Minibinder variants against a bacterial DUF4251 domain-containing protein

The target is a DUF4251 domain-containing protein from bacteria, with this sequence: MKKLIVLLTLITGFCRAQTRNMTHTFNFSSSHHQFYLEDKEAKGDTGSPNFWTDEAVTSMLAMELGIIGISTYSYGSVKGEITVLQNPVKDIDYSLYDYVAEGGIDISSGELQVVDCFSTGVKLSIKVTPGKYMIRVYGSNFSSVEDFDLENDSDNDYYKIEIWPDDNMERKILKQFKGFY

The starting minibinder, 71 residues long, is the first parent sequence: NEELKEKIEELIKEVEKEIKKLKKEEDTEENKEKIKKLKGALYILSVAIMAGPLSDSFYERGKNTFESVIN

Predicted starting complex, target first:
Amino acid sequence: MKKLIVLLTLITGFCRAQTRNMTHTFNFSSSHHQFYLEDKEAKGDTGSPNFWTDEAVTSMLAMELGIIGISTYSYGSVKGEITVLQNPVKDIDYSLYDYVAEGGIDISSGELQVVDCFSTGVKLSIKVTPGKYMIRVYGSNFSSVEDFDLENDSDNDYYKIEIWPDDNMERKILKQFKGFY
Amino acid sequence: NEELKEKIEELIKEVEKEIKKLKKEEDTEENKEKIKKLKGALYILSVAIMAGPLSDSFYERGKNTFESVIN
């Protein structure tokens, strides 16, 4: 069932009942080195003292029940993909990435949204089975960023994101990016 | 508040100016390290825009990093 649904999803770009293992690309302008993953009905507050904590800043990943803030190396060029999986990928070739981190999100509405820093519009919407998910972010190509304070056409840092059903909501840094500190 | 946001934005511009200045200087290891610290300051100040109650704390952290580079 899962492998067949994944195959159909990859061929058609649609899966009415099962959107798992489909890859969704995004390429949009954000700002302030940030973009967000949100449950459509999230009630969290990115300005709360529990969101952008010192640990979240160092981890480049902020999280609340229905919201994840992802730090980017570029000012606002946000390029990447989200793949919905049934299970985590276990073998990670860390040499391919500048940064790898995990966090949790509760997608209780069943709709995950990608939004820019000031939420000027929904950049991507993914329907999933409602529930708790682990998210893994892989940052790569950070060396392509020339102007840290301005979005640039040459900026090509890339954010591969995998999500899978999981009740574990723990933030974890698998590879720390050291270029800020 | 609006006053703090303006202070953060003003400091971002000063940090950007210093990075551009250093990029025109010799490509020494000292200058590379300064630029890295200033990029860290810009990142912290960008977070300060969204940090709500913690904006003062992140502003001071970014400011202290900036001052440590120029002094």
């Amino acid at each position: 069932m899962k492998k067949l649904i994944v195959l159909l999803t990859l061929i058609t770009g649609f899966c009415r009942a099962q959107t798992r293992n489909m890859t969704h690309t995004f390429n949009f302008s954000s700002s302030h080195h940030q973009f967000y993953l949100e449950d459509k009905e999230a009630k969290g507050d990115t300005g709360s003292p529990n969101f952008w904590t010192d640990e979240a800043v160092t981890s480049m990943l902020a999280m609340e029940l229905g919201i994840i803030g992802i730090s980017t190396y570029s000012y606002g060029s946000v390029k990447g993909e989200i793949t919905v999986l049934q299970n985590p990928v276990k073998d990670i070739d860390y040499s391919l990435y500048d940064y790898v981190a995990e966090g949790g999100i509760d997608i209780s509405s069943g709709e995950l949204q990608v939004v820019d820093c000031f939420s000027t519009g929904v950049k991507l919407s993914i329907k999933v089975t409602p529930g708790k998910y682990m998210i893994r972010v892989y940052g790569s190509n950070f060396s392509s960023v020339e102007d840290f304070d301005l979005e640039n056409d040459s900026d090509n840092d890339y954010y591969k994101i995998e999500i899978w059903p999981d009740d574990n909501m723990e933030r974890k840094i698998l590879k720390q990016f050291k270029g800020f500190y | 508040n609006e006053e703090l946001k303006e202070k953060i934005e003003e400091l971002i511009k000063e940090v950007e100016k210093e990075i551009k200045k250093l990029k025109k200087e010799e490509d020494t290891e000292e200058n590379k390290e300064k630029i890295k610290k200033l990029k860290g300051a810009l990142y912290i100040l960008s977070v300060a825009i969204m940090a709500g109650p913690l904006s003062d704390s992140f502003y001071e952290r970014g400011k202290n990093t900036f001052e440590s580079v120029i002094n």

Every interface described here is generated by a model, and every effect on binding is predicted from those structures rather than measured.

The variant with Y to I at position 43 shows a predicted loss in affinity for the target. In the parent sequence, Y43 on helix 2 lies against target V57, S71, F180 and Y181, and hydrogen bonds to S71 and the V57 backbone. The variant cannot be placed reliably on the target, but isoleucine lacks both the ring and the hydroxyl, which probably explains the loss.

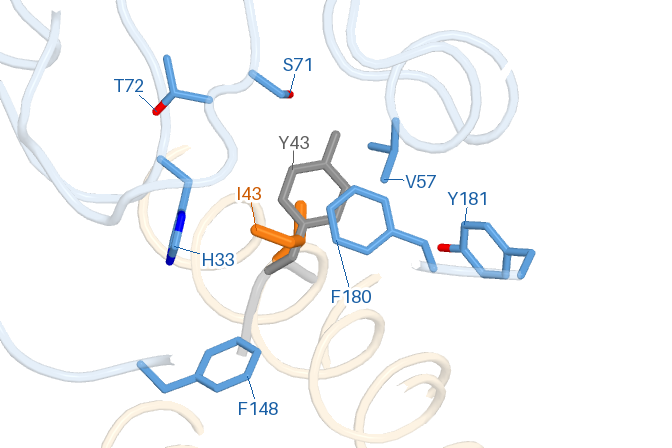
Y to I at position 43 near target V57, S71, F180 and Y181, with the old side chain gray, the new one orange and target residues blue. In every panel, a dashed line is a polar contact in that particular model; a bond that most other predictions lack is treated as absent in the text.

If K were swapped to Q at position 23, binding would probably be compromised. Binder K23, on helix 1, forms a salt bridge with target D147 and a hydrogen bond to the backbone of target E146. The glutamine's contacts are uncertain. It can donate hydrogen bonds but is neutral, so this acidic loop seems to prefer a positive charge.

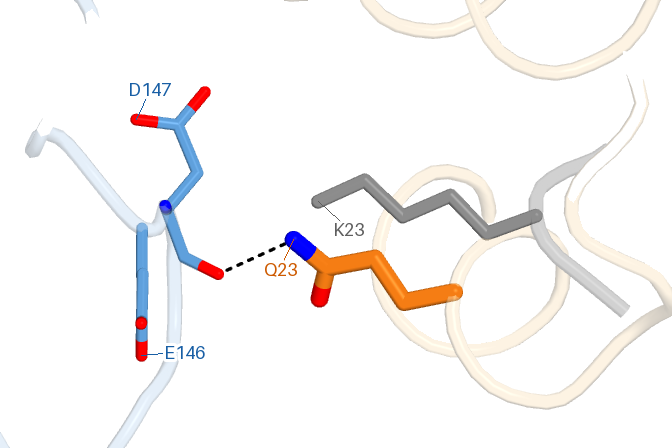
K to Q at position 23, with target E146 and D147.

With I to V at position 44, predicted binding goes down. Binder I44, on helix 2, only grazes target V57 and Y181, and the variant has no dependable bound structure. Valine is one carbon smaller and might leave a gap, but such light contacts do not really explain the result.

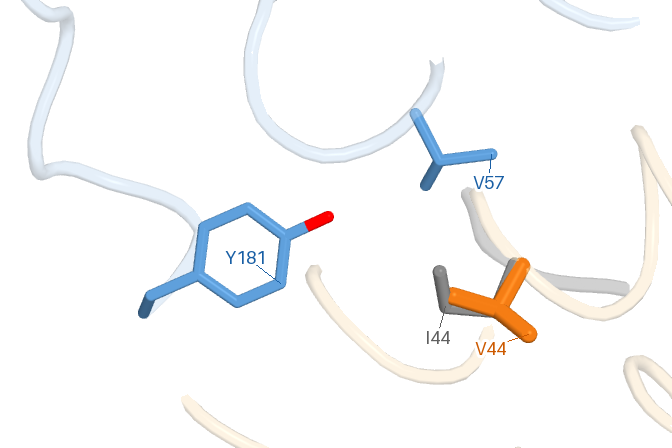
I to V at position 44, overlaid on the parent's pose, with target V57 and Y181.

The variant with K to Q at position 39 gives a computed loss in affinity. Binder K39, on helix 2, hydrogen bonds to target Y73 and rests against target F148. Lysine suits this double role because its amine sits at the end of a long hydrocarbon stem. The shorter glutamine may be unable to do both jobs, though its placement is unresolved.

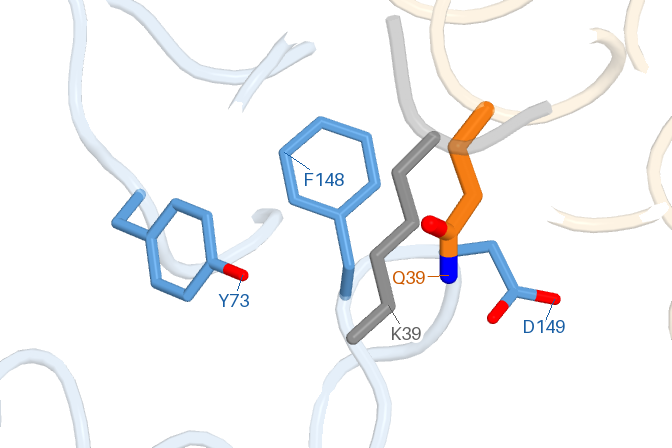
K to Q at position 39, with target Y73, F148 and D149.

Swapping M to L at position 50 would be expected to weaken binding. Binder M50, late in helix 2, nestles against target C117 and F118. No trustworthy complex emerges for the variant. Both side chains are hydrophobic, so shape is the likelier cause: flexible, unbranched methionine may fit where leucine cannot.

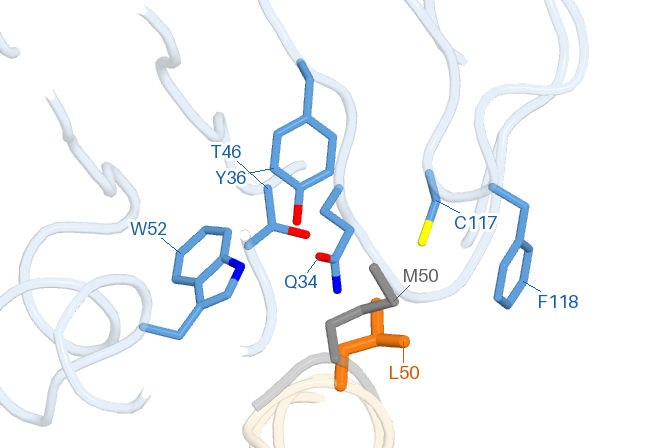
M to L at position 50, with target Q34, W52, C117 and F118.

For S to L at position 46, predicted binding stays about where it is. Binder S46, on helix 2, touches target H32 and has a backbone hydrogen bond with target Q34, whereas leucine lies against target H32, H33 and Y75. Binder Y43, M50 and A51 also gain contact with target H33, H32 and W52 respectively, while binder V47 loses target V57. The gains and losses may cancel, and the swap is not kept.

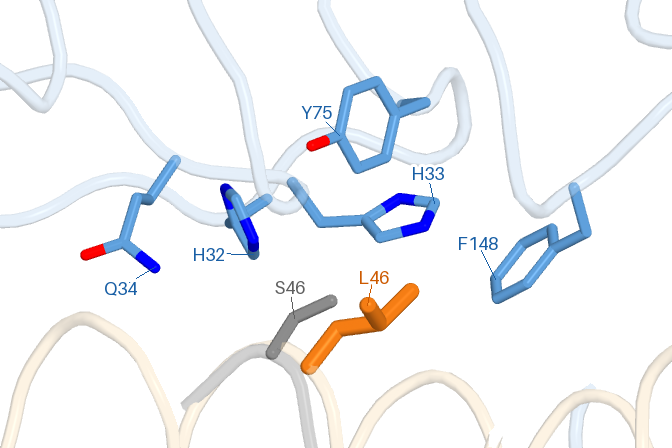
S to L at position 46, with target H32, H33, Q34 and Y75.

The variant with P to I at position 53 shows essentially no change in modelled affinity. Binder P53, in the loop before helix 3, sits against target P49, and isoleucine reaches target W52 as well. Binder Y43 picks up target H33, and binder M50 picks up target H32 and Q34. However, binder S46 loses its backbone hydrogen bond with target Q34, and binder V47 parts from target V57. The trade appears even, and the parent sequence keeps proline.

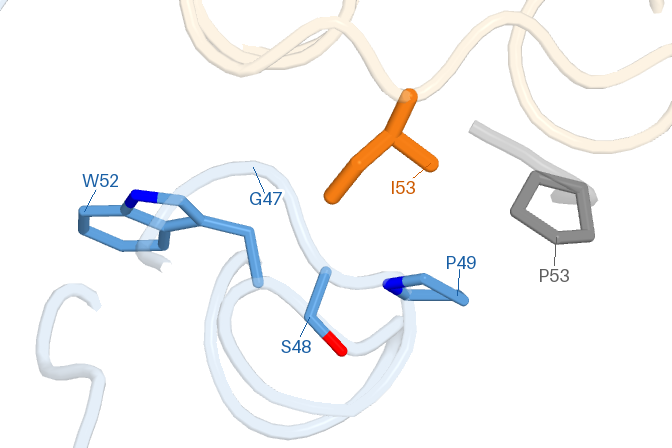
P to I at position 53, with the parent overlaid on the variant's pose beside target P49 and W52.

If L were swapped to K at position 54, binding would be expected to improve. The binder's leucine, on helix 3, contacts target P49. Lysine preserves that contact and adds a salt bridge to target D54, so the benefit plausibly comes from pairing with a nearby charge at little cost in packing. This variant becomes the parent sequence.

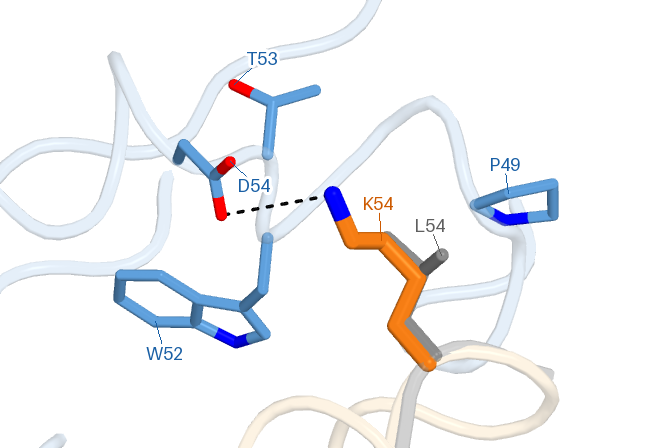
L to K at position 54, with target P49, W52, T53 and D54.

With Y to G at position 43, predicted binding falls sharply from that of the new parent. Glycine has no side chain to cover target V57, S71, F180 and Y181 or to replace the tyrosine's hydrogen bonds, and the model finds no convincing way to seat the variant. Glycine's flexibility may also destabilize helix 2.

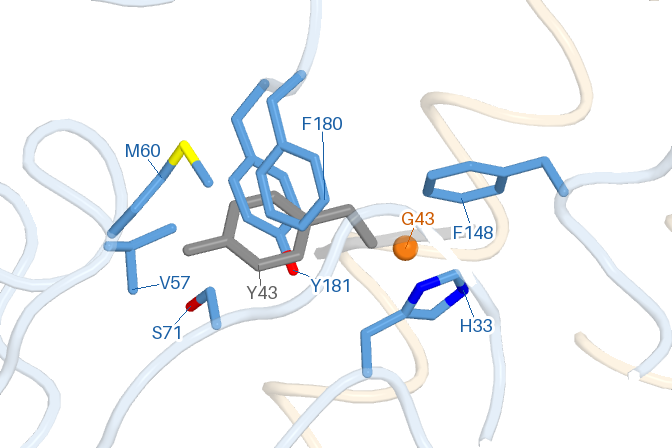
Y to G at position 43, with target V57, S71, F180 and Y181.

The variant with Y to I at position 43, now made alongside binder K54, shows a large predicted loss in affinity. Its bound arrangement is again uncertain. Taken with the glycine result, this suggests that hydrophobic bulk alone is insufficient, and that the site around target V57 and S71 favors tyrosine's reach, flat ring and hydroxyl.

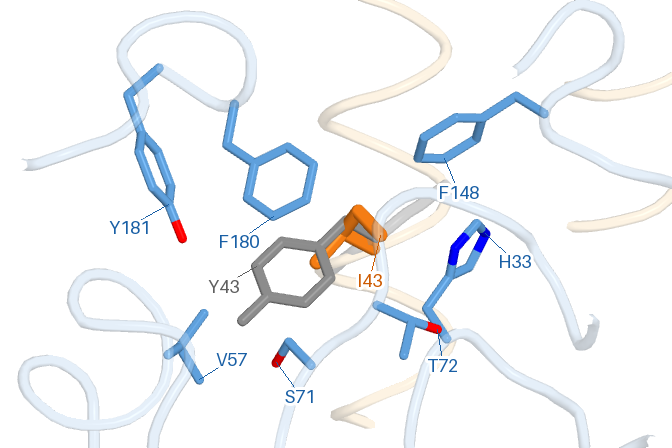
Y to I at position 43, with target H33, V57, S71 and Y181.

Swapping K to Y at position 36 would be expected to compromise binding severely. Binder K36, on helix 2, lies against target G179, near the end of the target chain. A rigid ring may not fit where a pliable lysine does, but without a reliable structure for the variant, this modest contact leaves the size of the loss unexplained.

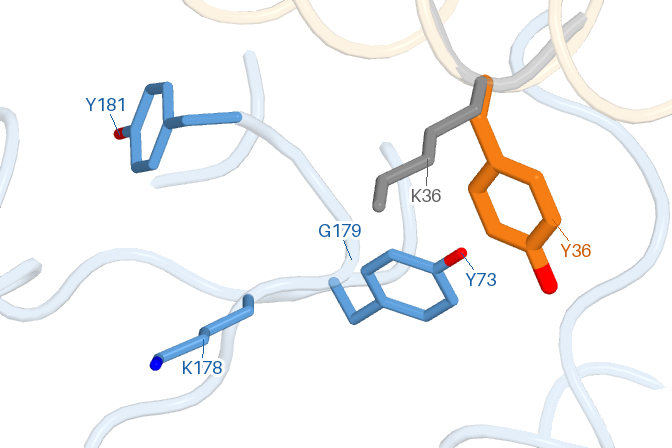
K to Y at position 36, overlaid on the parent's pose, with target Y73, K178, G179 and Y181.

For S to T at position 46, computed binding drops steeply. The binder's serine sits close to target H32 and Q34, and where threonine would sit is unclear. Threonine retains the hydroxyl but branches next to the backbone, which could crowd this close approach and is less favorable in a helix.

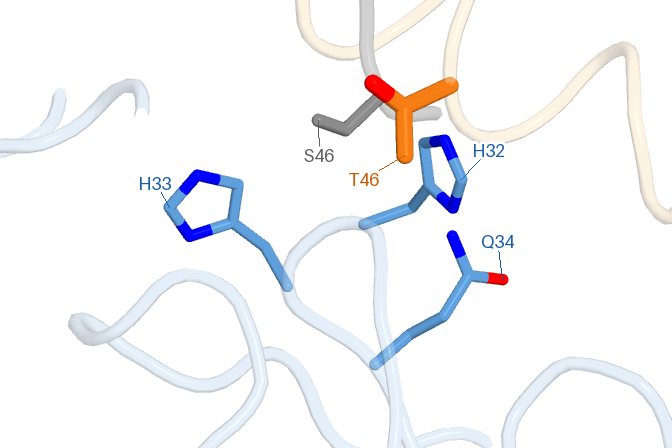
S to T at position 46, with target H32, H33 and Q34.

The variant with S to L at position 46, this time in the parent carrying K54, gives a large computed loss in affinity. The same swap is roughly neutral in the starting sequence, where leucine reaches target H32, H33 and Y75, yet here no credible complex is found. The contacts do not explain the difference. Tolerance for a larger residue appears to depend on the rest of the binder, and serine stays.

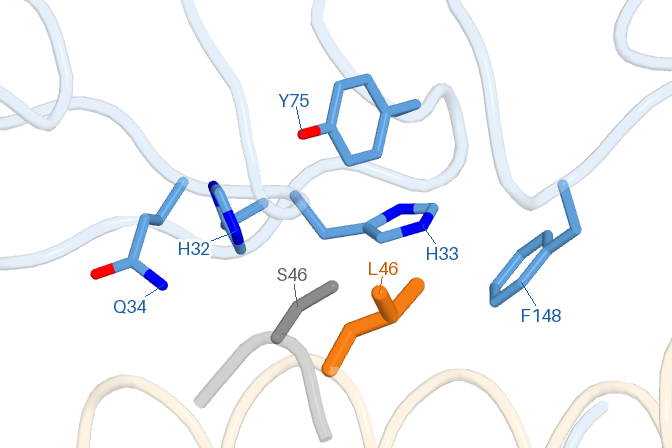
S to L at position 46, with target H32, H33, Y75 and F148.

If G were swapped to Q at position 52, predicted binding would be much weaker. Binder G52, in the loop between helices 2 and 3, only brushes target G47, and the glutamine's contacts cannot be assigned. The loop may need a backbone shape that glycine adopts easily, or there may be little room for a side chain.

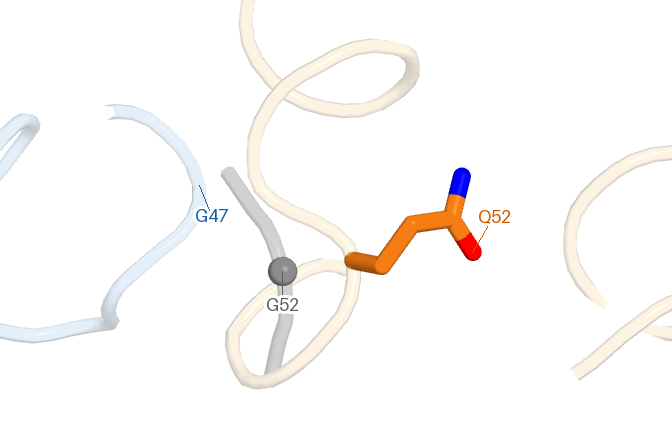
G to Q at position 52, with target G47.

With G to S at position 52, predicted binding goes down, though less than with glutamine. This variant also lacks a well-defined position on the target. A penalty for even a small side chain near target G47 fits the idea of a tight turn with little spare room, and glycine remains.

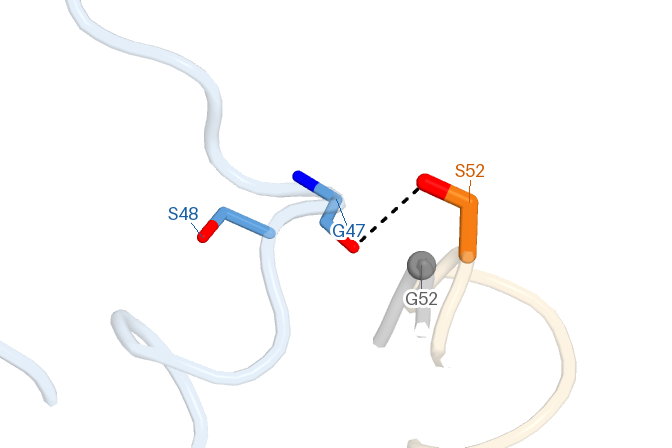
G to S at position 52, with target G47 and S48.

The variant with F to Y at position 58 shows a large predicted gain in affinity. Binder F58, on helix 3, leans on target W52 and V57. Tyrosine keeps the V57 contact and hydrogen bonds to the backbone of target W52, T53 and D54 and to the D54 side chain. The added hydroxyl probably helps by satisfying polar groups at the edge of a hydrophobic patch. Farther away, binder E9 gains packing and a hydrogen bond with target H32, binder E16 trades packing against target D149 for a hydrogen bond to the backbone of target L150, and binder V47 loses target V57. This variant, carrying K54 and Y58, becomes the parent sequence.

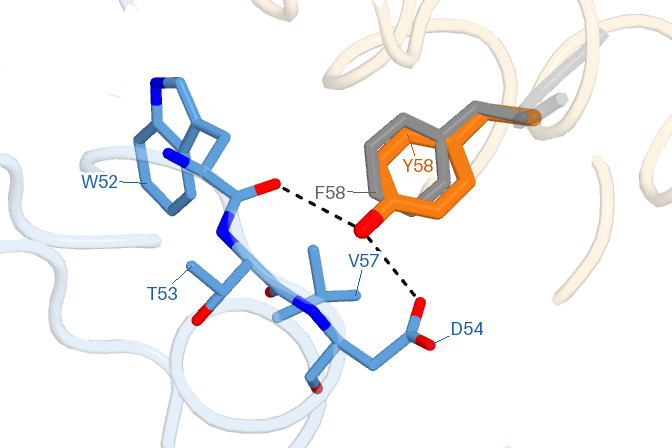
F to Y at position 58, with target W52, T53, D54 and V57.

Swapping E to M at position 16 would be expected to improve binding. Binder E16, on helix 1, touches target L150 and hydrogen bonds to its backbone, but also puts a negative charge near target D149. Methionine instead settles against target Y75 and F148. In addition, binder I12 meets target Y75 and binder K20 forms a salt bridge with target D149, while binder Y58 loses its bond to the backbone of target T53. Relief of charge repulsion and better cover of the aromatic rings probably both contribute. The swap joins the parent sequence.

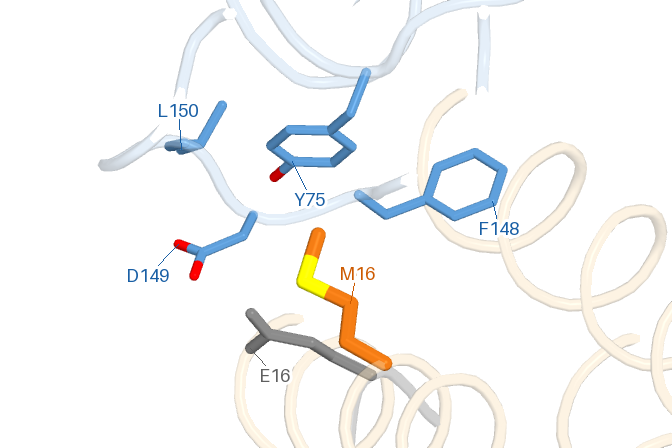
E to M at position 16, with target Y75, F148, D149 and L150.

For E to A at position 9, modelled binding goes down. Binder E9, on helix 1, lies against target H32 and hydrogen bonds to it, whereas alanine makes no consistent contact with the target. Losing that polar interaction is the likely cost, so glutamate is retained.

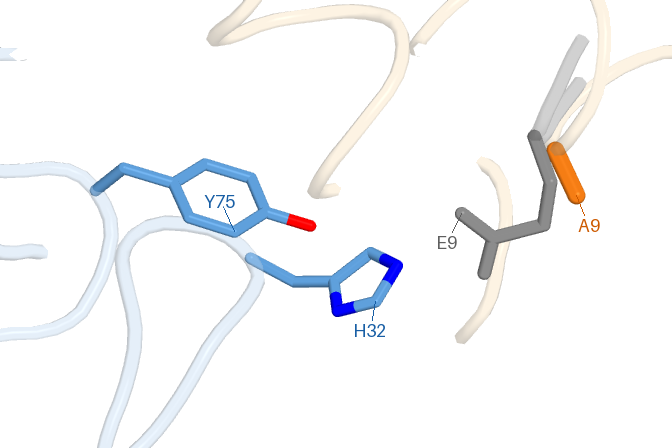
E to A at position 9, with target H32 and Y75.

The best variant overall combines E to M at position 16, L to K at position 54 and F to Y at position 58. It is predicted to bind far better than the starting sequence, and its interface is modelled with confidence.

Its sequence is: NEELKEKIEELIKEVMKEIKKLKKEEDTEENKEKIKKLKGALYILSVAIMAGPKSDSYYERGKNTFESVIN

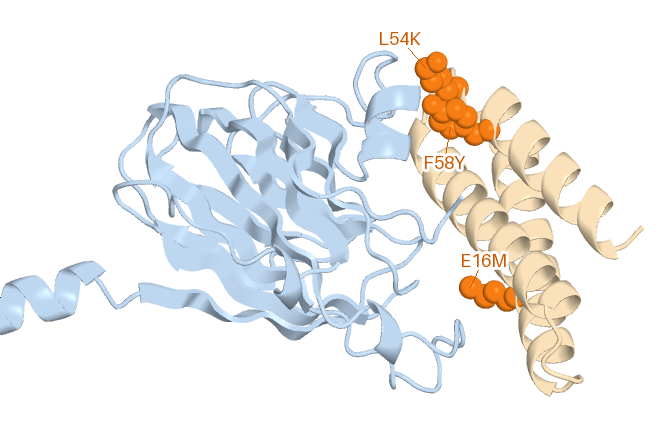
The whole final complex, with the target pale blue, the binder pale orange and the side chains that differ from the start as orange spheres.

Against this target, the predictions favor a binder whose helix 2 keeps Y43 for packing and hydrogen bonding around target V57 and S71, a flexible M50 against target C117 and F118, and the long K39 beside target Y73 and F148. They also favor isoleucine at position 44, a small serine at 46 and lysine at 36, which hydrogen bonds to the backbone of target Y181 in the final model. The following loop does best with glycine at 52.

On helix 3, the predictions favor tyrosine at 58, whose hydroxyl can reach the target backbone, and lysine at 54. In the final model that lysine rests on target T53, and the salt bridge to target D54 comes from binder R61. On helix 1, they favor a hydrogen-bonding glutamate at 9 for target H32, a hydrophobic side chain at 16 for target Y75 and F148, and positive charge, as at K23, facing the target's acidic loop from E146 to D149.

The predictions argue against placing negative charge beside target D149, replacing binder K23 or K39 with glutamine, removing the ring at position 43 or adding one at 36, and enlarging positions 46 or 52. Even conservative swaps at 44 and 50 carry a predicted cost, and extra hydrophobic contact at 46 or 53 brings no computed benefit.